User: Which surface of the target, a DUF1570 domain-containing protein from Gammaproteobacteria, does this 65-residue minibinder cover?

Target: MIVQAKLSFDSSLNVVDKAFAIEAGRILADNPIGFAFYARLQRQGTDILFINDPNMAEMGFFYAPINLLTVNMLYHSSAQEVVSTMVHEATHQNGFFRGLPYQHTQFSEYQAFRNELFFENGKRPSLEARFNLWNTIQEKLYPHLPQGKYPFGDIK

Starting binder: MGIHYAFTGEDEYFEEIKKMSPEETIEFLEKLLKNPSLKNDDSEEGEAKKRIFKVVIRYLKKKVA

Predicted starting complex, target first:
Amino acid sequence: MIVQAKLSFDSSLNVVDKAFAIEAGRILADNPIGFAFYARLQRQGTDILFINDPNMAEMGFFYAPINLLTVNMLYHSSAQEVVSTMVHEATHQNGFFRGLPYQHTQFSEYQAFRNELFFENGKRPSLEARFNLWNTIQEKLYPHLPQGKYPFGDIK
Amino acid sequence: MGIHYAFTGEDEYFEEIKKMSPEETIEFLEKLLKNPSLKNDDSEEGEAKKRIFKVVIRYLKKKVA
């Protein structure tokens, strides 16, 4: 049984925002890597909300209690950037539905940004790129989050 | 470039909210925003929660209208 994800276009969107959001949905669904993320969102019935809100500092979020993925179009200059944010938040959604309890940590943000890089480049990021990403997350982007899992424990 | 947040499971009243109607969720989140422990929380986490709860409330209000 498949539950379809719902796309919601808030009234705050201007015509350009809506065009970018619609194109982002197409890019995600038509890309083999992107489609896997889209199919997981559909399977779990995740609501996808596009807004333009200057009072929301975040580019996007996943809010698990109501299964909501939100993208703030204000901070996006292209449909490709919107897709990258959708992949990011879909990573949080997938982590929540696979592993309870799921917590917001440096590791969960690492997974989400790594998946953005995978989607954007069409291939797995190198070990060096992943180390640099991890260090950036710990030192600059999310120094206040708990670490969570260490991503390189299996590397010898 | 902005940042992303995920608000998940047990620390966000997941078990309580999943049993609520949209209307009940709105009331619950509005009450949390007025609670001094969150209202006066100026940390990055507290500020993010307040921003996100406001977005969720507006979404739910439009959904139930």

Expert: It covers the target's strand from Gly60 to Tyr63, a neighbouring sheet face, and helices bearing His88, Glu89 and His92. These structures and outcomes are all model predictions, and experiments might disagree. Each trial is compared with the parent, the best design so far.

User: Would Y5V/A6V/V56R beat the parent?

Expert: Probably not; it is predicted to fall far short. Binder Tyr5 pairs with the target's strand, Ala6 touches target His92, and Val56 rests against target Phe61 and Tyr63. The variant cannot be placed reliably, perhaps because arginine brings charge onto that aromatic patch.

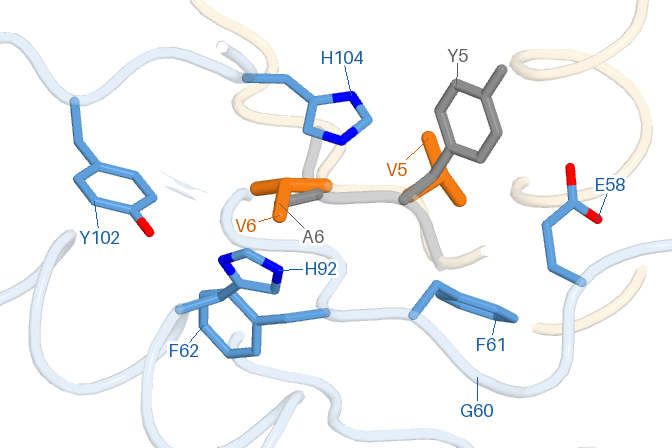
Y5V/A6V near target Phe62 and His92, with old side chains gray, new ones orange and target residues blue. These views use one predicted model apiece and draw its polar contacts as dashes; only those that persist from model to model count as bonds in the text.

User: How does A6L/E44L/F53M affect recognition?

Expert: Predicted recognition improves, making this the parent. Binder Leu6 keeps alanine's contacts with target His92 and His104 and adds Phe62 and Tyr102, plausibly filling spare room. Leu44 still meets target His144, while Met53 only grazes target Tyr63. No replacement earns the credit alone.

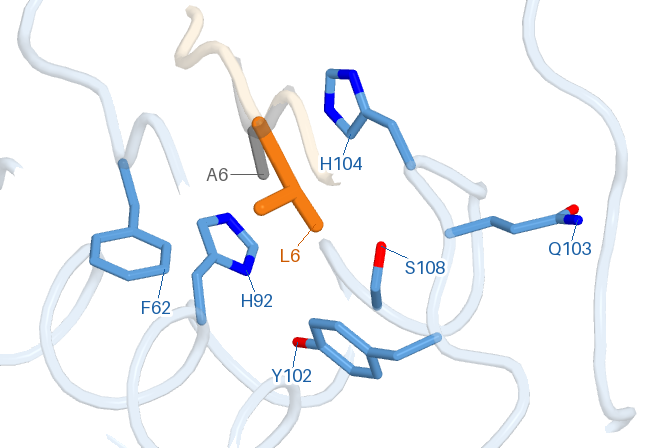
A6L among target Phe62, His92, Tyr102 and His104.

User: I3W/I17R/R58D/K63D: good idea or bad?

Expert: Bad; predicted binding drops sharply, with no dependable placement. The parent's Ile3 and Ile17 touch target Tyr142 and Pro65, respectively. Its Arg58 and Lys63 form salt bridges with target Asp53 and Asp47, so aspartates there probably turn attraction into repulsion.

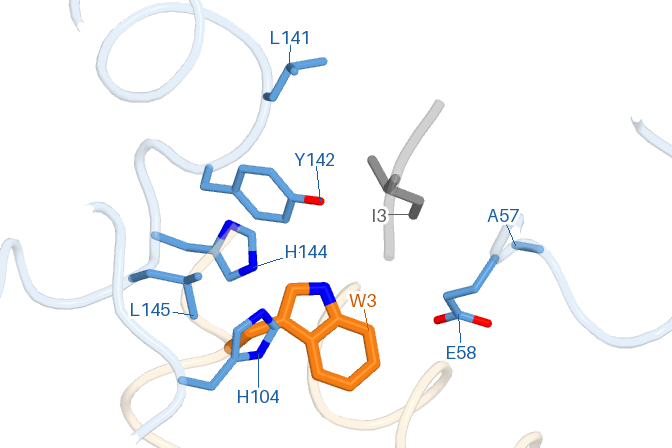
I3W, overlaid on the parent's pose, near target Glu58 and Tyr142.

User: Is the binder improved by H4Y/L6S/F14Y?

Expert: It appears not; modelled binding worsens. Binder Tyr4 loses histidine's hydrogen bond to target Glu89 and its contact with His88. Ser6 bonds to that glutamate instead but gives up leucine's aromatic neighbours, apparently a poor exchange. Tyr14 keeps phenylalanine's contacts.

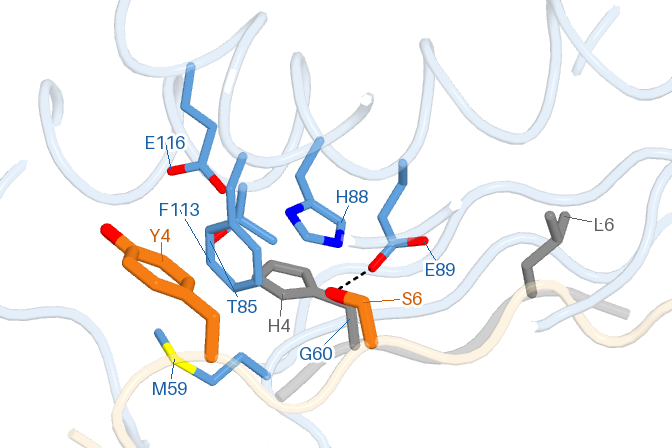
H4Y/L6S near target His88 and Glu89, with the parent overlaid on the new pose.

User: Does F14I/L29W/V56A/K62N strengthen or weaken the complex?

Expert: It weakens the predicted complex greatly. Binder Ala56 loses target Phe61 and Ile66, Ile14 loses target Pro65, and Asn62 gives up the salt bridge to target Asp10. Trp29 gains contact with target Tyr63 and Ile66, which seemingly cannot compensate.

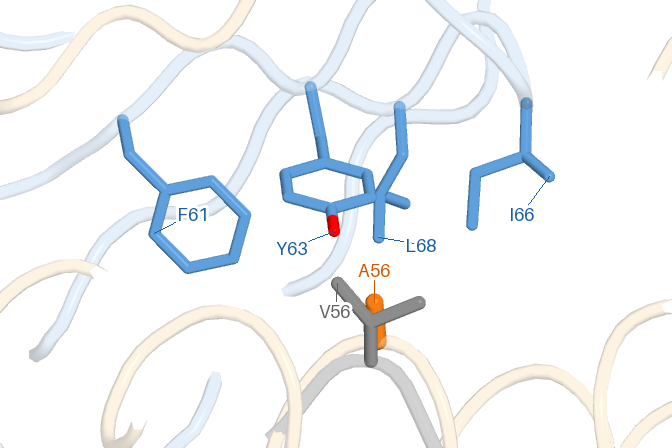
V56A beside target Phe61, Tyr63 and Ile66.

User: Does H4F/A48I/R51L/K62V bind more tightly or more loosely?

Expert: Far more loosely, by prediction. Binder Phe4 occupies histidine's site but cannot hydrogen-bond to target Glu89. Leu51 and Val62 forfeit salt bridges to target Glu58 and Asp10, though Ile48 now touches Glu58. Hydrocarbon probably suits these acidic partners poorly.

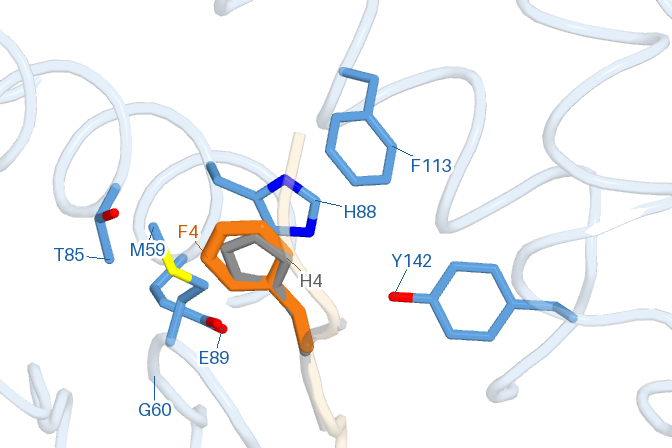
H4F near target His88, Glu89 and Phe113.

User: Would L6A/L44K/R51T/K62R outdo the parent?

Expert: Probably not; it is expected to fall short. Binder Ala6 no longer reaches target Phe62 or Tyr102, Lys44 leaves target His144, and Thr51 loses the bridge to target Glu58. Arg62 stays positive yet only brushes target Asp10, suggesting that geometry matters alongside charge.

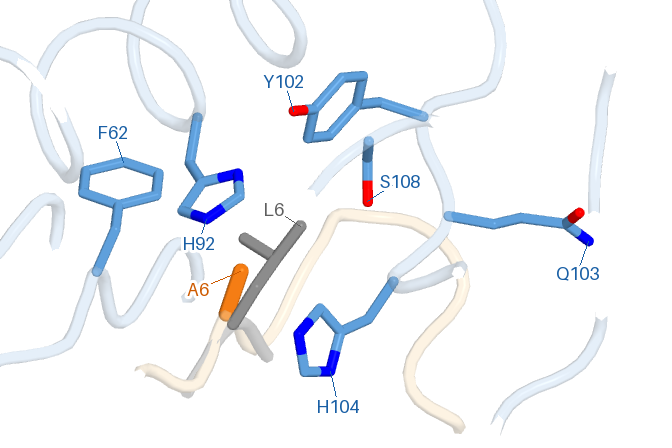
L6A near target Phe62, His92 and Tyr102.

User: What does L6V/G9P/K18R/K62N do to recognition?

Expert: Modelled recognition improves, and this becomes the parent. Binder Val6 loses target Tyr102 but retains Phe62, His92 and His104. Pro9 gains target Phe96 and may stiffen its loop, while Arg18 reaches target Pro65. Asn62 hydrogen-bonds to target Asp10, whose salt bridge passes to binder Arg58. Their separate contributions are unresolved.

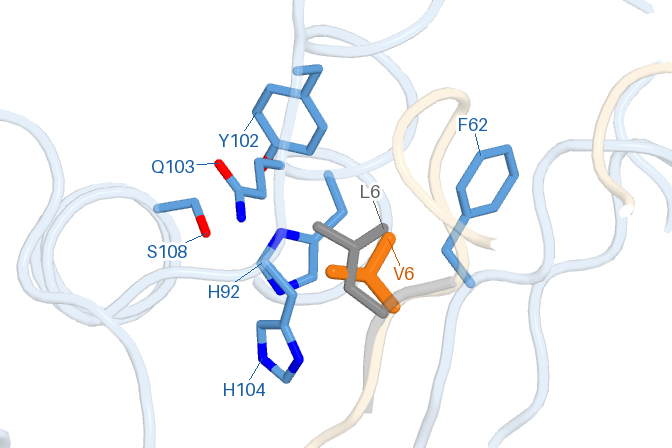
L6V among target Phe62, His92 and His104.

User: Is V6S/R51P/L60V a good idea?

Expert: No, predicted affinity drops. Binder Ser6 loses target Phe62, Pro51 loses the bridge to target Glu58, and the shorter Val60 scarcely reaches target Ile66. Proline may also strain its helix.

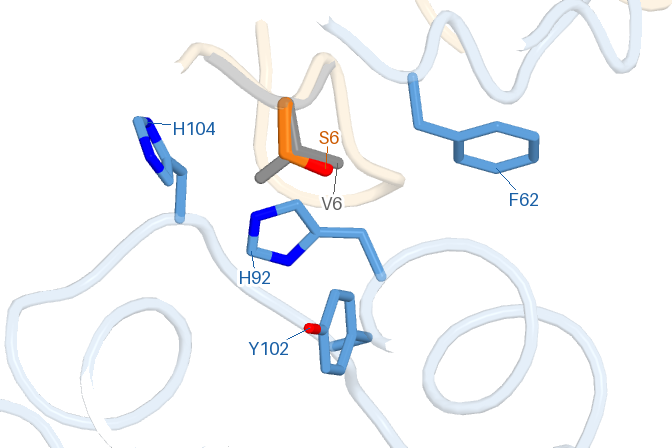
V6S near target Phe62, His92 and His104.

User: Does F14L/R51N/R58L/Y59W improve the binder?

Expert: Apparently not; computed binding is much worse. Binder Asn51 and Leu58 give up bridges to target Glu58 and Asp10. Trp59 covers the same patch as tyrosine but lacks its hydrogen bond to target Asp47, and Leu14 loses target Ala64. The lost polar pairings are a likely cause.

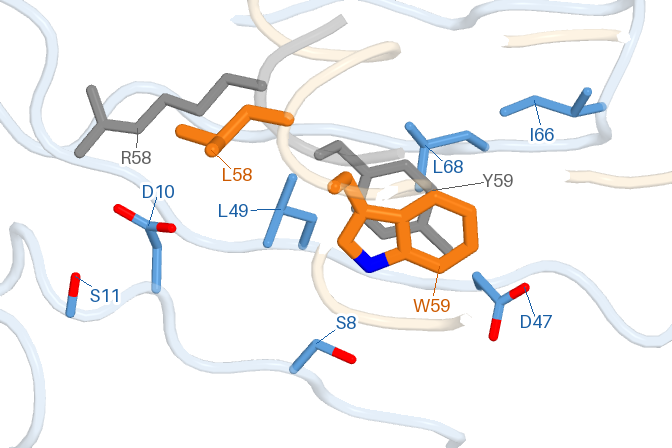
Y59W/R58L near target Asp10, Asp47 and Leu49.

User: Is the complex stronger or weaker with F14M/L44H/K63N?

Expert: Much weaker, in the model. Binder Met14 loses phenylalanine's contact with target Phe96, and neutral Asn63 loses the salt bridge to target Asp47. These seem to outweigh the hydrogen bond that binder His44 gains with target His144.

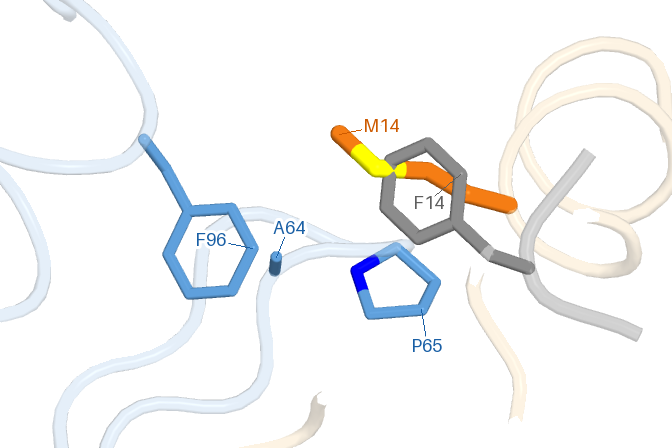
F14M beside target Ala64, Pro65 and Phe96.

User: Is binding tighter or looser with M1A/F14L/R51E/R58K?

Expert: It is predicted to be far looser. Binder Ala1 abandons methionine's hydrophobic patch around target Phe113 and Leu141. Glu51 loses the bridge to target Glu58 and lies near target Asp53, where repulsion is likely. Leu14 keeps its neighbours, and Lys58 still bridges to target Asp10.

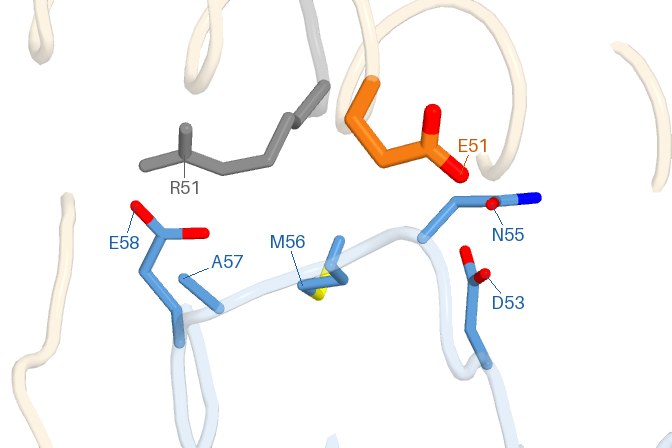
R51E near target Asp53 and Glu58.

User: Would Y5G/V6A/T8G/E10G beat the parent?

Expert: Probably not; predicted binding is weaker. Binder Gly5 preserves the backbone pairing with the target's strand, but Ala6 loses target Phe62, Gly8 loses its hydrogen bond to target Tyr102, and Gly10 largely leaves target Gln103. Glycines may also make this stretch too flexible.

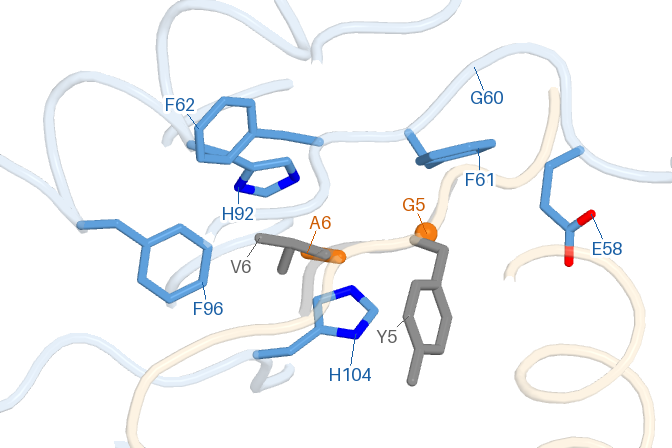
Y5G/V6A along target Gly60, Phe61 and Phe62.

User: How does recognition respond to I3W/I17V/R18V/A48R?

Expert: It suffers heavily in the prediction. Binder Trp3 keeps its backbone bond to target Met59 but trades target Ala57 and Tyr142 for Leu141. Val17 still touches target Pro65, while Val18 hardly does. Arg48 even gains a salt bridge to target Glu58, so the contacts don't fully explain the drop.

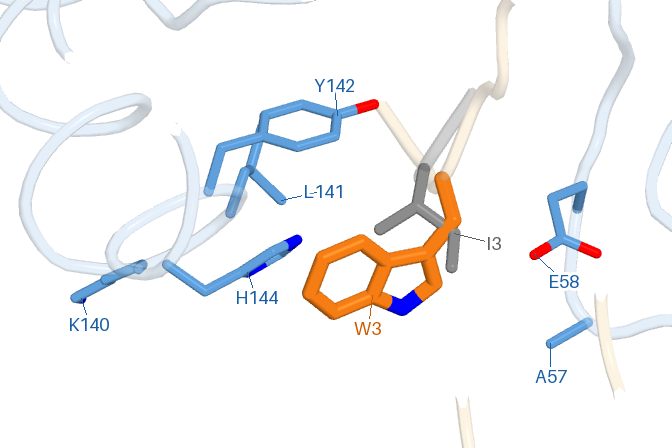
I3W near target Glu58, Leu141 and Tyr142.

User: H4K/T8I/E10F: good or bad for binding?

Expert: Bad; expected binding falls steeply. Binder Lys4 leaves target His88 and Glu89 for a bridge to Glu116, and binder Met1 loses most of its patch. Ile8 drops the hydrogen bond to target Tyr102, and Phe10 moves from target Gln103 to Tyr63. The new bridge seems a poor substitute.

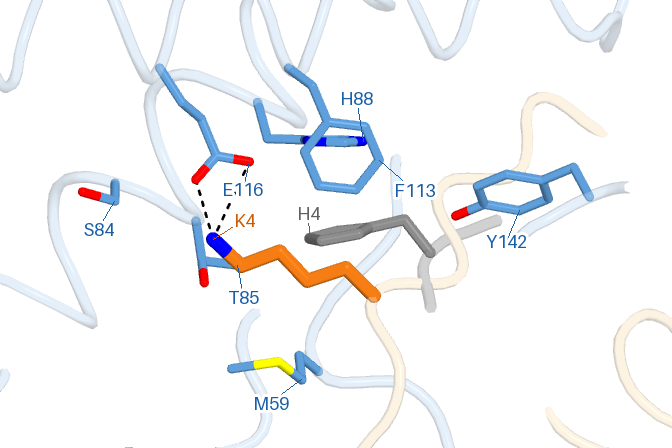
H4K near target His88, Phe113 and Glu116.

User: Does G2M/H4L/R51N make a better binder?

Expert: It appears not; predicted binding worsens greatly. Binder Leu4 leaves histidine's site for target Glu58 and Met59, Met2 only skims target Leu141, and binder Met1 loses most of its patch, suggesting a displaced N-terminus. Asn51 also loses the bridge to target Glu58.

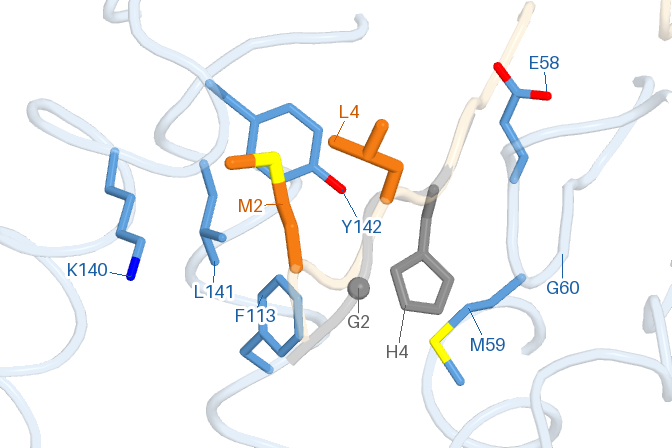
H4L/G2M near target Glu58, Met59 and Leu141.

User: Does V6A/F7I/L44E/E45D strengthen or weaken the complex?

Expert: It weakens the modelled complex considerably. Binder Ala6 loses target Phe62, and Asp45 loses a marginal contact with target His144. Yet Ile7 keeps phenylalanine's partners, including target Tyr63, and Glu44 hydrogen-bonds to His144, leaving the size of the loss unexplained.

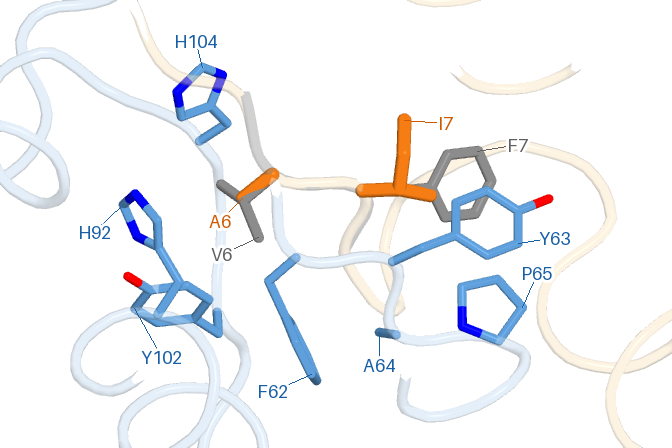
F7I/V6A beside target Phe62, Tyr63 and His92.

User: Which design comes out best overall?

Expert: The one from trial 8, which carries A6V/G9P/K18R/E44L/F53M/K62N relative to the start. It is predicted to bind far better, with a confidently modelled interface.

Final binder: MGIHYVFTPEDEYFEEIRKMSPEETIEFLEKLLKNPSLKNDDSLEGEAKKRIMKVVIRYLKNKVA

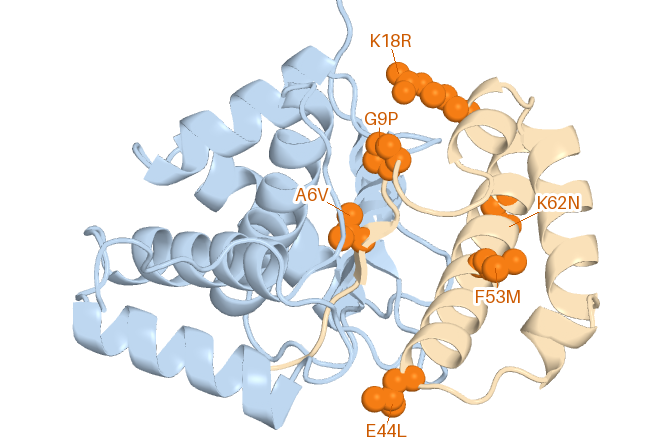
The final complex, with the target pale blue, the binder pale orange and side chains that differ from the start as orange spheres.

User: What does this target want from a binder?

Expert: Every trial combines replacements, so these preferences are inferences. The predictions favor a binder strand, positions 5 to 7, paired with the target's backbone from Gly60 to Ala64, with valine or leucine at 6 to reach target Phe62. Before it, they favor binder Met1 on the hydrophobic patch and His4 bonded to target Glu89. After it, Thr8 bonds to target Tyr102, while Pro9 and Phe14 meet target Phe96.

On the binder's last helix, they favor hydrophobic Ile52, Val55, Val56 and Leu60 against the region around target Phe61, Tyr63 and Ile66. Arg51, Arg58, Tyr59 and Lys63 answer the surrounding acids, target Glu58, Asp10 and Asp47.

The predictions argue against replacing binder His4 or Arg51, shrinking position 6 to alanine or serine, putting tryptophan at 3 or charge at 56, and facing the target's acids with more acids.